# Side-chain replacements in an antibody Fv against plasmid maintenance system killer

The target is plasmid maintenance system killer, or possibly one domain of it: MTKRDTKSIASFKCKKTEQIFNRNSVPKFQAIEKAALRKLDQISVSKDLNDLRTPPGNKLHPLSGDRKGQHAIKINDQWRVCFTWEDDQAHGVEIIDYH

The starting antibody Fv: VH: QVQLQQSDAELVKPGASVKISCKASGYTFTNYRIHWVKQKPEQGLEWIGYIDPKYGGTKYNEKFKGKATLTADKSSSTAYMQLNSLTSEDSAVYFCKMNRRGYWGQGTTLTVSS VL: DIVMTQSQKFMSTSLGNRVSVTCKASQNVMNQVAWFQQKPGQSPKTLIYSASNRKSGVPDRFTGSGSGTDFTLTINNVQSEDLAEYFCQQYFSHPYTFGGGTKLEIK

The Fv sits across an acidic target loop carrying D87 and D88, the neighbouring strand residues W85 and E86, and a helix bearing L49, N50 and R53, with D48 just before it. Antibody residues are labelled heavy or light and numbered sequentially along each chain; all others are the target's. Every structure and change in binding here comes from computation, not measurement.

## Heavy R33N with light F92N/H94Y

Heavy R33 (CDR-H1) hydrogen-bonds to the D87 backbone. In CDR-L3, light F92 lies against L49, N50, R53 and L60, while light H94 engages D48 and D88. Computed binding goes down sharply. The pose shifts, light N92 only grazes N50, and light Y94 keeps D88 but loses D48. Losing the phenyl ring may matter, though the three effects cannot be separated.

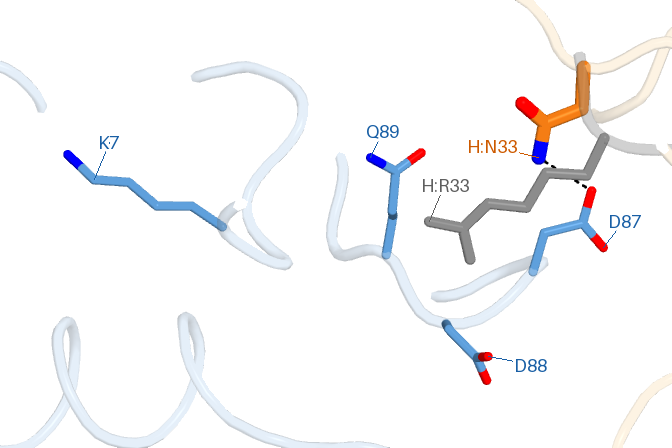
Heavy R33N near target K7, D87, D88 and Q89, with the old side chain gray, the new one orange and target residues blue. The close-ups each come from a single predicted structure, whose polar contacts are dashed; the text follows the consensus of the predictions, so the two can differ.

## Light S93V

Light S93, in CDR-L3, rests against N50 and hydrogen-bonds to it. The mutant is a much poorer predicted binder and has no reliable pose. Valine lacks the hydroxyl and adds a branch, and either could be responsible.

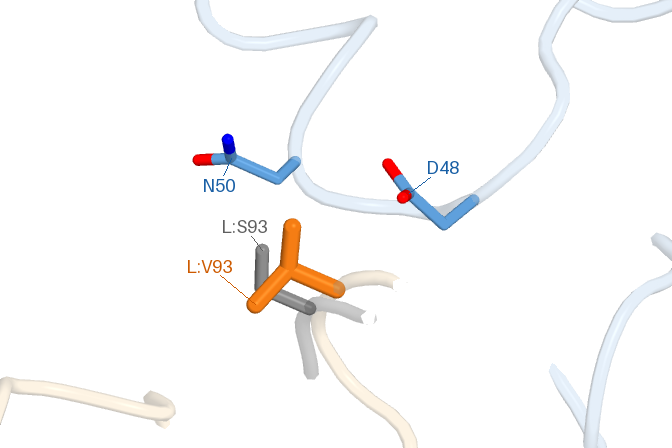
Light S93V beside target D48 and N50.

## Light Y96H

Further along CDR-L3, light Y96 hydrogen-bonds to D88. Histidine is predicted to be very harmful. It leans on D87 instead, perhaps too short to reach D88, and light Q32 loses its bond to the W85 backbone.

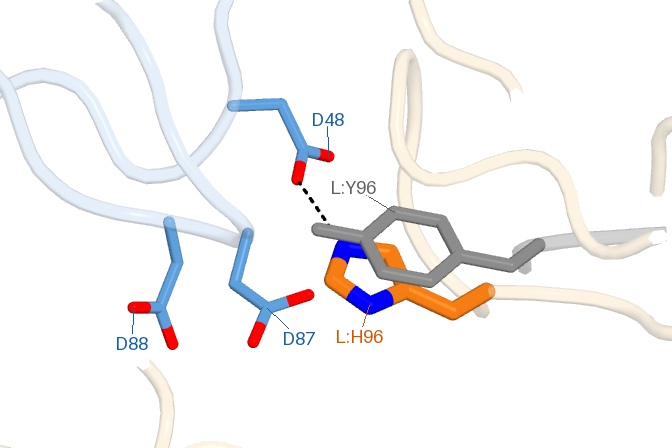
Light Y96H with target D48, D87 and D88.

## Light N28Y

The backbone of light N28, in CDR-L1, hydrogen-bonds to R53. With tyrosine, computed binding falls steeply. The ring lies against R53, but that bond goes, as do those from light Q32 to W85 and light Y96 to D88. The extra bulk may unseat the light chain.

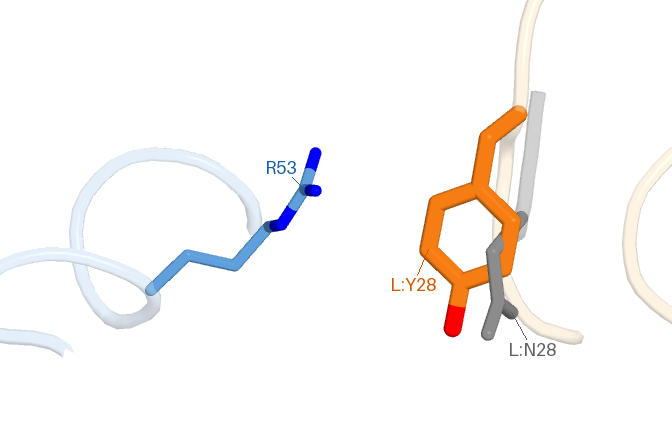
Light N28Y next to target R53.

## Light S93I

Isoleucine replaces light S93, the hydrogen-bond partner of N50. This is predicted to be severely harmful, and again no trustworthy pose emerges. Branched hydrocarbons seem ill suited to this polar contact.

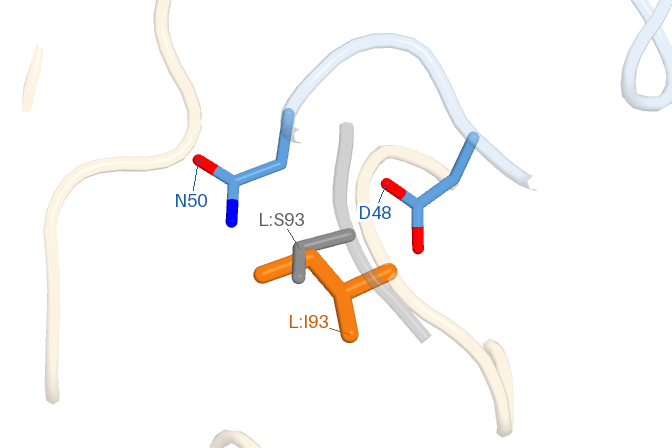
Light S93I beside target D48 and N50.

## Heavy R33D

This replacement reverses the charge of heavy R33, which touches Q89 and the D87 backbone. Computed binding goes down. The aspartate forms salt bridges with K7 and K47, as does heavy D52, but it also sits near D88, where repulsion probably offsets the gain.

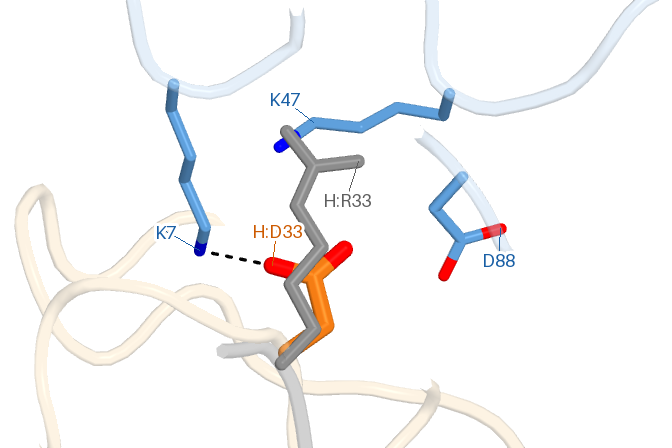
Heavy R33D with target K7, K47 and D88, the old binder laid onto the new pose.

## Light Y91T

Light Y91, in CDR-L3, makes no lasting contact with the target. The mutant is a better predicted binder and becomes the best design so far. Threonine makes no lasting contact either, but heavy N99 gains contacts with D87 and heavy R101 pairs with E86. Removing the ring may let CDR-H3 settle against the acidic loop.

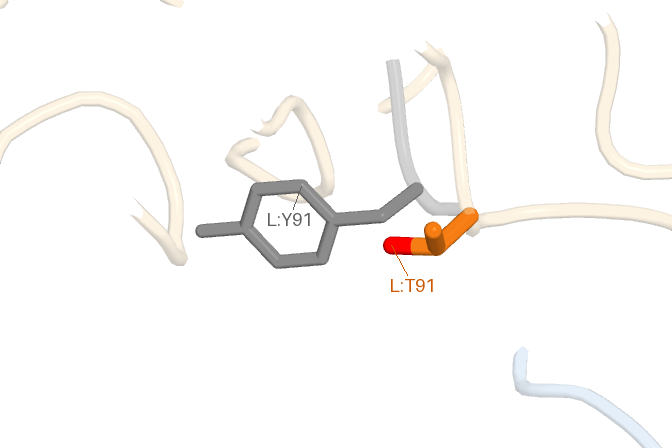
Light Y91T, with no target residue close enough to draw.

## Heavy R100H

In the light Y91T background, heavy R100 of CDR-H3 only brushes D87. Histidine is predicted to be helpful and is carried forward. It just grazes E86 and D87, and heavy R33, N99 and R101 lose hydrogen bonds, so the contacts do not explain the gain.

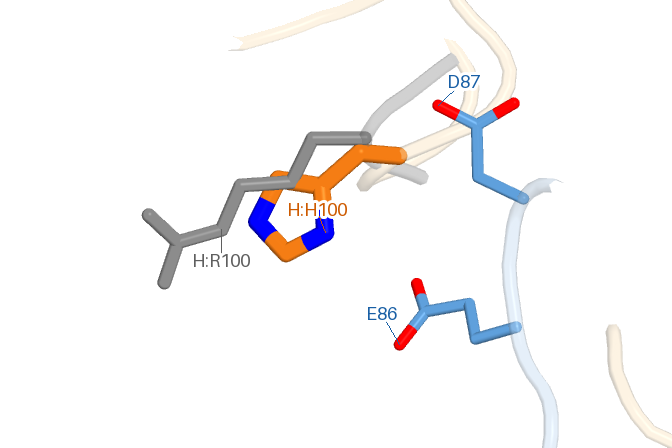
Heavy R100H near target E86 and D87.

## Light S93N

Light S93, still bonded to N50, now becomes asparagine. Computed binding drops a long way. The N50 contacts survive, but light F92 loses a backbone bond to L49 and light Y96 lets go of D88. Since valine, isoleucine and asparagine are all larger than serine, size looks like the common problem.

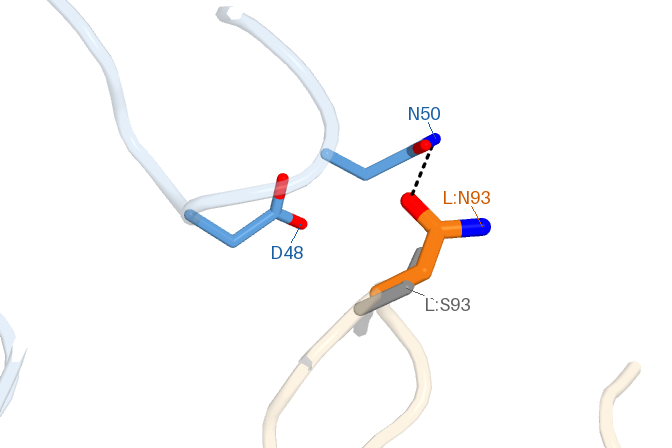
Light S93N beside target D48 and N50.

## Heavy R33K

Heavy R33 now makes salt bridges with D5 and D88 and a bond to the D87 backbone. Lysine is predicted to be harmless, without being a gain, so arginine stays. The backbone bond persists although the salt bridges go, suggesting that a long, positive side chain matters more than its exact partners.

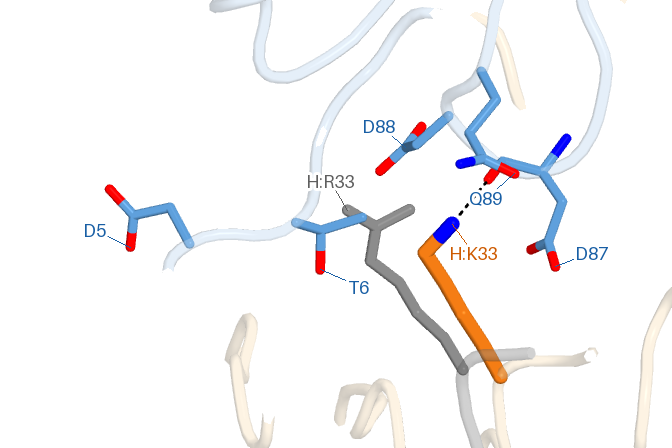
Heavy R33K among target D5, T6, D87, D88 and Q89.

## Heavy H100R with light T91Y/H94K

Two replacements restore starting residues where heavy H100 and light T91 make little or no contact. The third changes light H94, which touches K47, D48 and D88. The mutant is a poorer predicted binder than the best design so far. Light K94 forms salt bridges with D48 and D51, and heavy R100 with D88. Undoing two helpful replacements could account for the loss, leaving the lysine's own effect unknown.

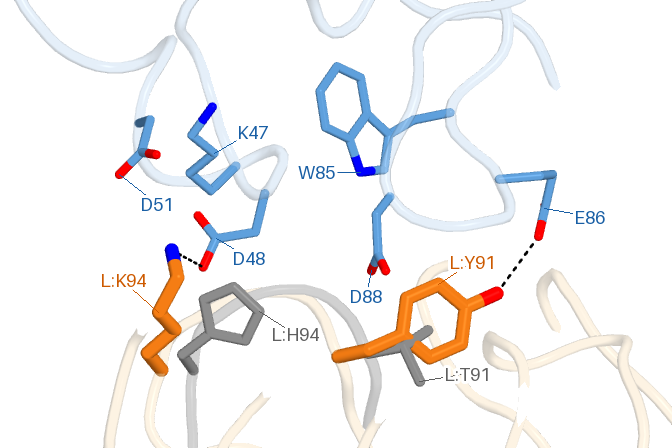
Light H94K and T91Y with target K47, D48, D51, W85, E86 and D88.

## Heavy G56S

Heavy G56, in CDR-H2, skims K3 and R4. Computed binding is essentially unchanged with serine, and glycine is retained. The serine finds no steady partner, as might be expected at the rim of an interface.

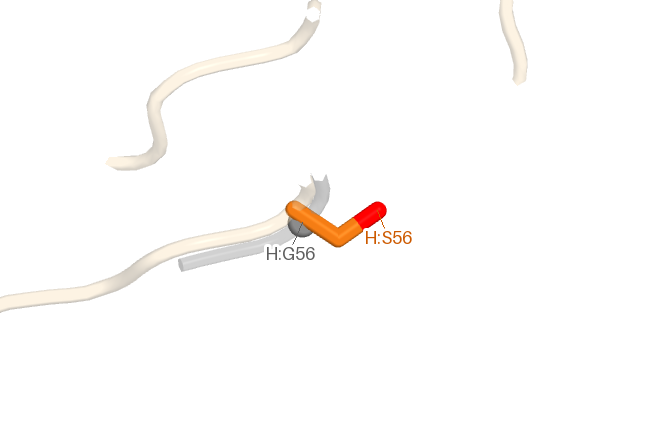
Heavy G56S, the old binder laid onto the new pose, with no target residue close enough to draw.

## Light H94P

Light H94 rests on K47 and hydrogen-bonds to D88 and D48, the latter partly through its backbone. Proline is predicted to be highly harmful. The pose moves and only a glancing contact with D48 remains, probably because proline has neither a backbone NH nor a polar side chain.

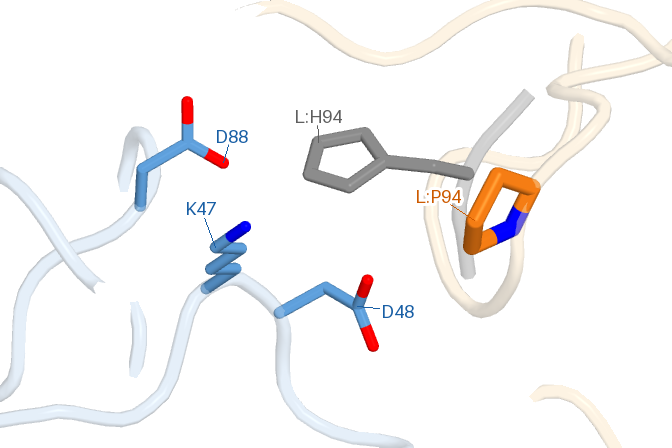
Light H94P with target K47, D48 and D88.

## Heavy R33F

Phenylalanine takes the place of heavy R33, the partner of D5, D88 and the D87 backbone. The result is a far poorer predicted binder. The ring lies against T6 and D88 but offers no charge or hydrogen-bond donor, which these acidic surroundings appear to want.

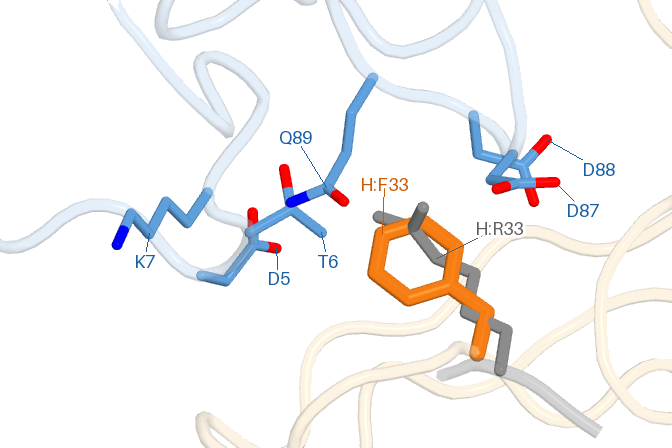
Heavy R33F among target D5, T6, K7, D87, D88 and Q89.

## Light Q32R

Light Q32, in CDR-L1, contacts L49 and W85 and bonds to the W85 backbone. Computed binding goes down with arginine. It keeps that bond and the L49 contact but trades packing against W85 for H71, which light M30 loses. A longer, charged side chain may fit this partly hydrophobic spot less well.

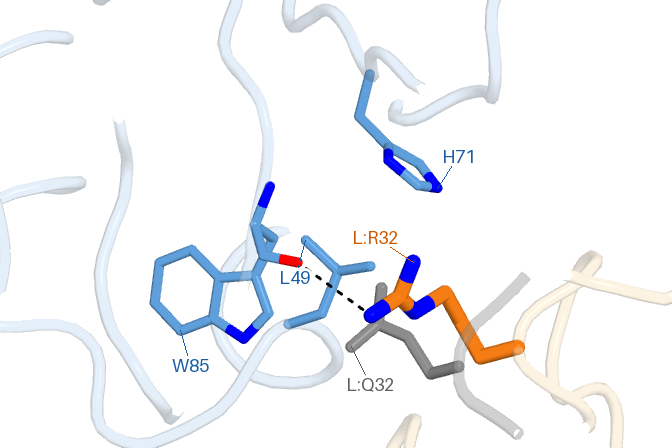
Light Q32R with target L49, H71 and W85.

## Heavy G102H with light Y49S/H94R

Neither heavy G102 (CDR-H3) nor light Y49 (framework) steadily touches the target, while light H94 contacts K47, D48 and D88. Together the replacements are predicted to be helpful, and all three are kept. Heavy H102 hydrogen-bonds to D87, light S49 does so to E86, and light R94 forms salt bridges with D48 and D51. Light Y96 gives up D88, which heavy N99 takes over. Each new side chain suits a carboxylate, but none can be credited alone.

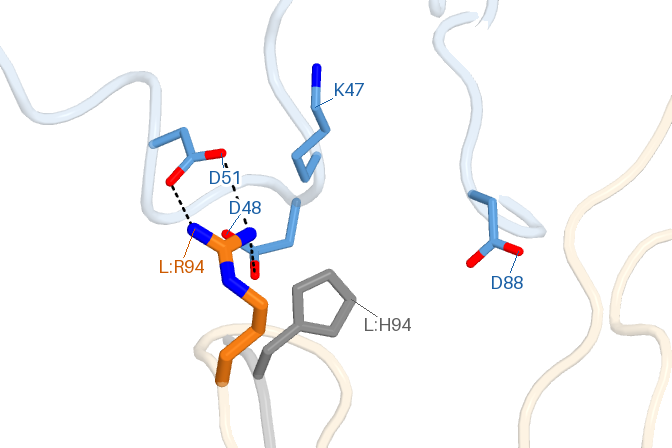
Light H94R with target K47, D48, D51 and D88.

## Heavy R33H/G57E with light F92D

Here heavy R33 contacts S8, K47 and D88, heavy G57 (CDR-H2) pairs backbones with R4, and light F92 lies against L49, N50 and R53. Computed binding plunges, and no dependable pose is found. Two added carboxylates near an acidic site, the lost arginine and the lost phenyl ring are all plausible causes.

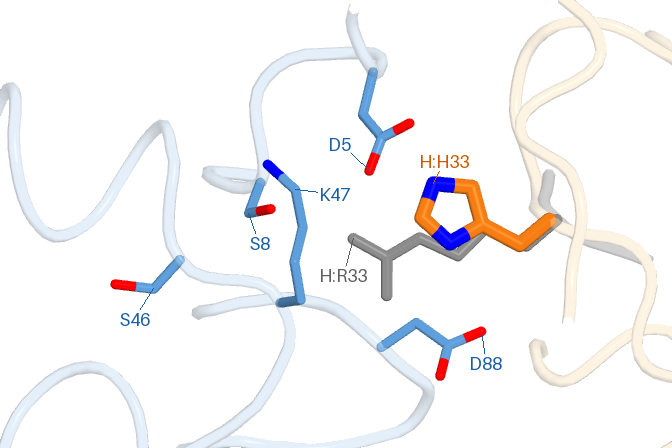
Heavy R33H with target D5, S8, S46, K47 and D88, the mutant laid onto the earlier design's pose.

## Heavy K59S

Heavy K59, in CDR-H2, lies against K47. Serine is predicted to be about neutral and is not adopted. It hardly reaches K47, so contact between these lysines probably contributes little.

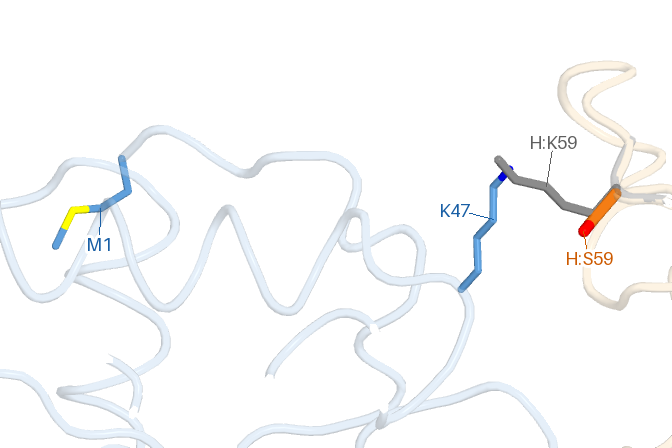
Heavy K59S near target M1 and K47.

## What this target wants

The best design overall carries heavy R100H/G102H and light Y49S/Y91T/H94R. It is a much better predicted binder than the start, with a confidently modelled interface.

Its sequences are: VH: QVQLQQSDAELVKPGASVKISCKASGYTFTNYRIHWVKQKPEQGLEWIGYIDPKYGGTKYNEKFKGKATLTADKSSSTAYMQLNSLTSEDSAVYFCKMNHRHYWGQGTTLTVSS VL: DIVMTQSQKFMSTSLGNRVSVTCKASQNVMNQVAWFQQKPGQSPKTLISSASNRKSGVPDRFTGSGSGTDFTLTINNVQSEDLAEYFCQQTFSRPYTFGGGTKLEIK

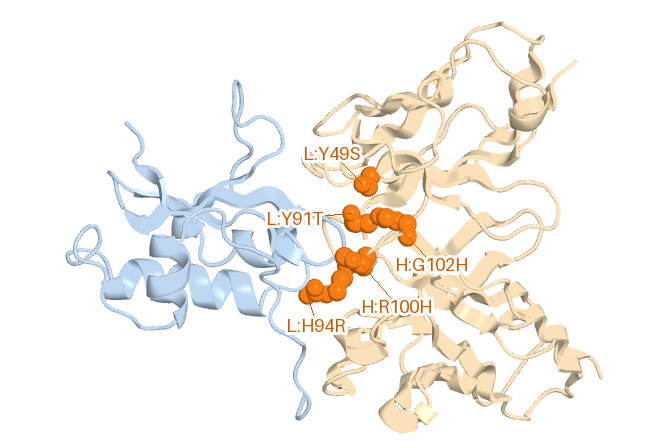
The whole final complex, target pale blue and binder pale orange, with side chains that differ from the start as orange spheres.

The predictions favor hydrogen-bond donors and well-placed positive charge facing the target's carboxylates. Heavy 33 does best as arginine or lysine. Heavy H35, N99 and H102 meet D87 and D88, light S49, S50 and K55 surround E86, and light R94 reaches D48 and D51, although none of these was tested in isolation. Charge alone is no guarantee: histidine is preferred to arginine at heavy 100, and glutamine to arginine at light 32.

Along the target helix, the models favor a small serine at light 93 and asparagine over tyrosine at light 28. Light F92 covers L49, N50 and R53, and both mutants lacking it fare badly, albeit with other replacements present. Tyrosine beats histidine at light 96, whereas threonine beats tyrosine at light 91, apparently indirectly. Heavy 56 and 59 tolerate serine. The main things the predictions warn against are extra bulk at light 93, proline at light 94, and an acidic or aromatic side chain at heavy 33.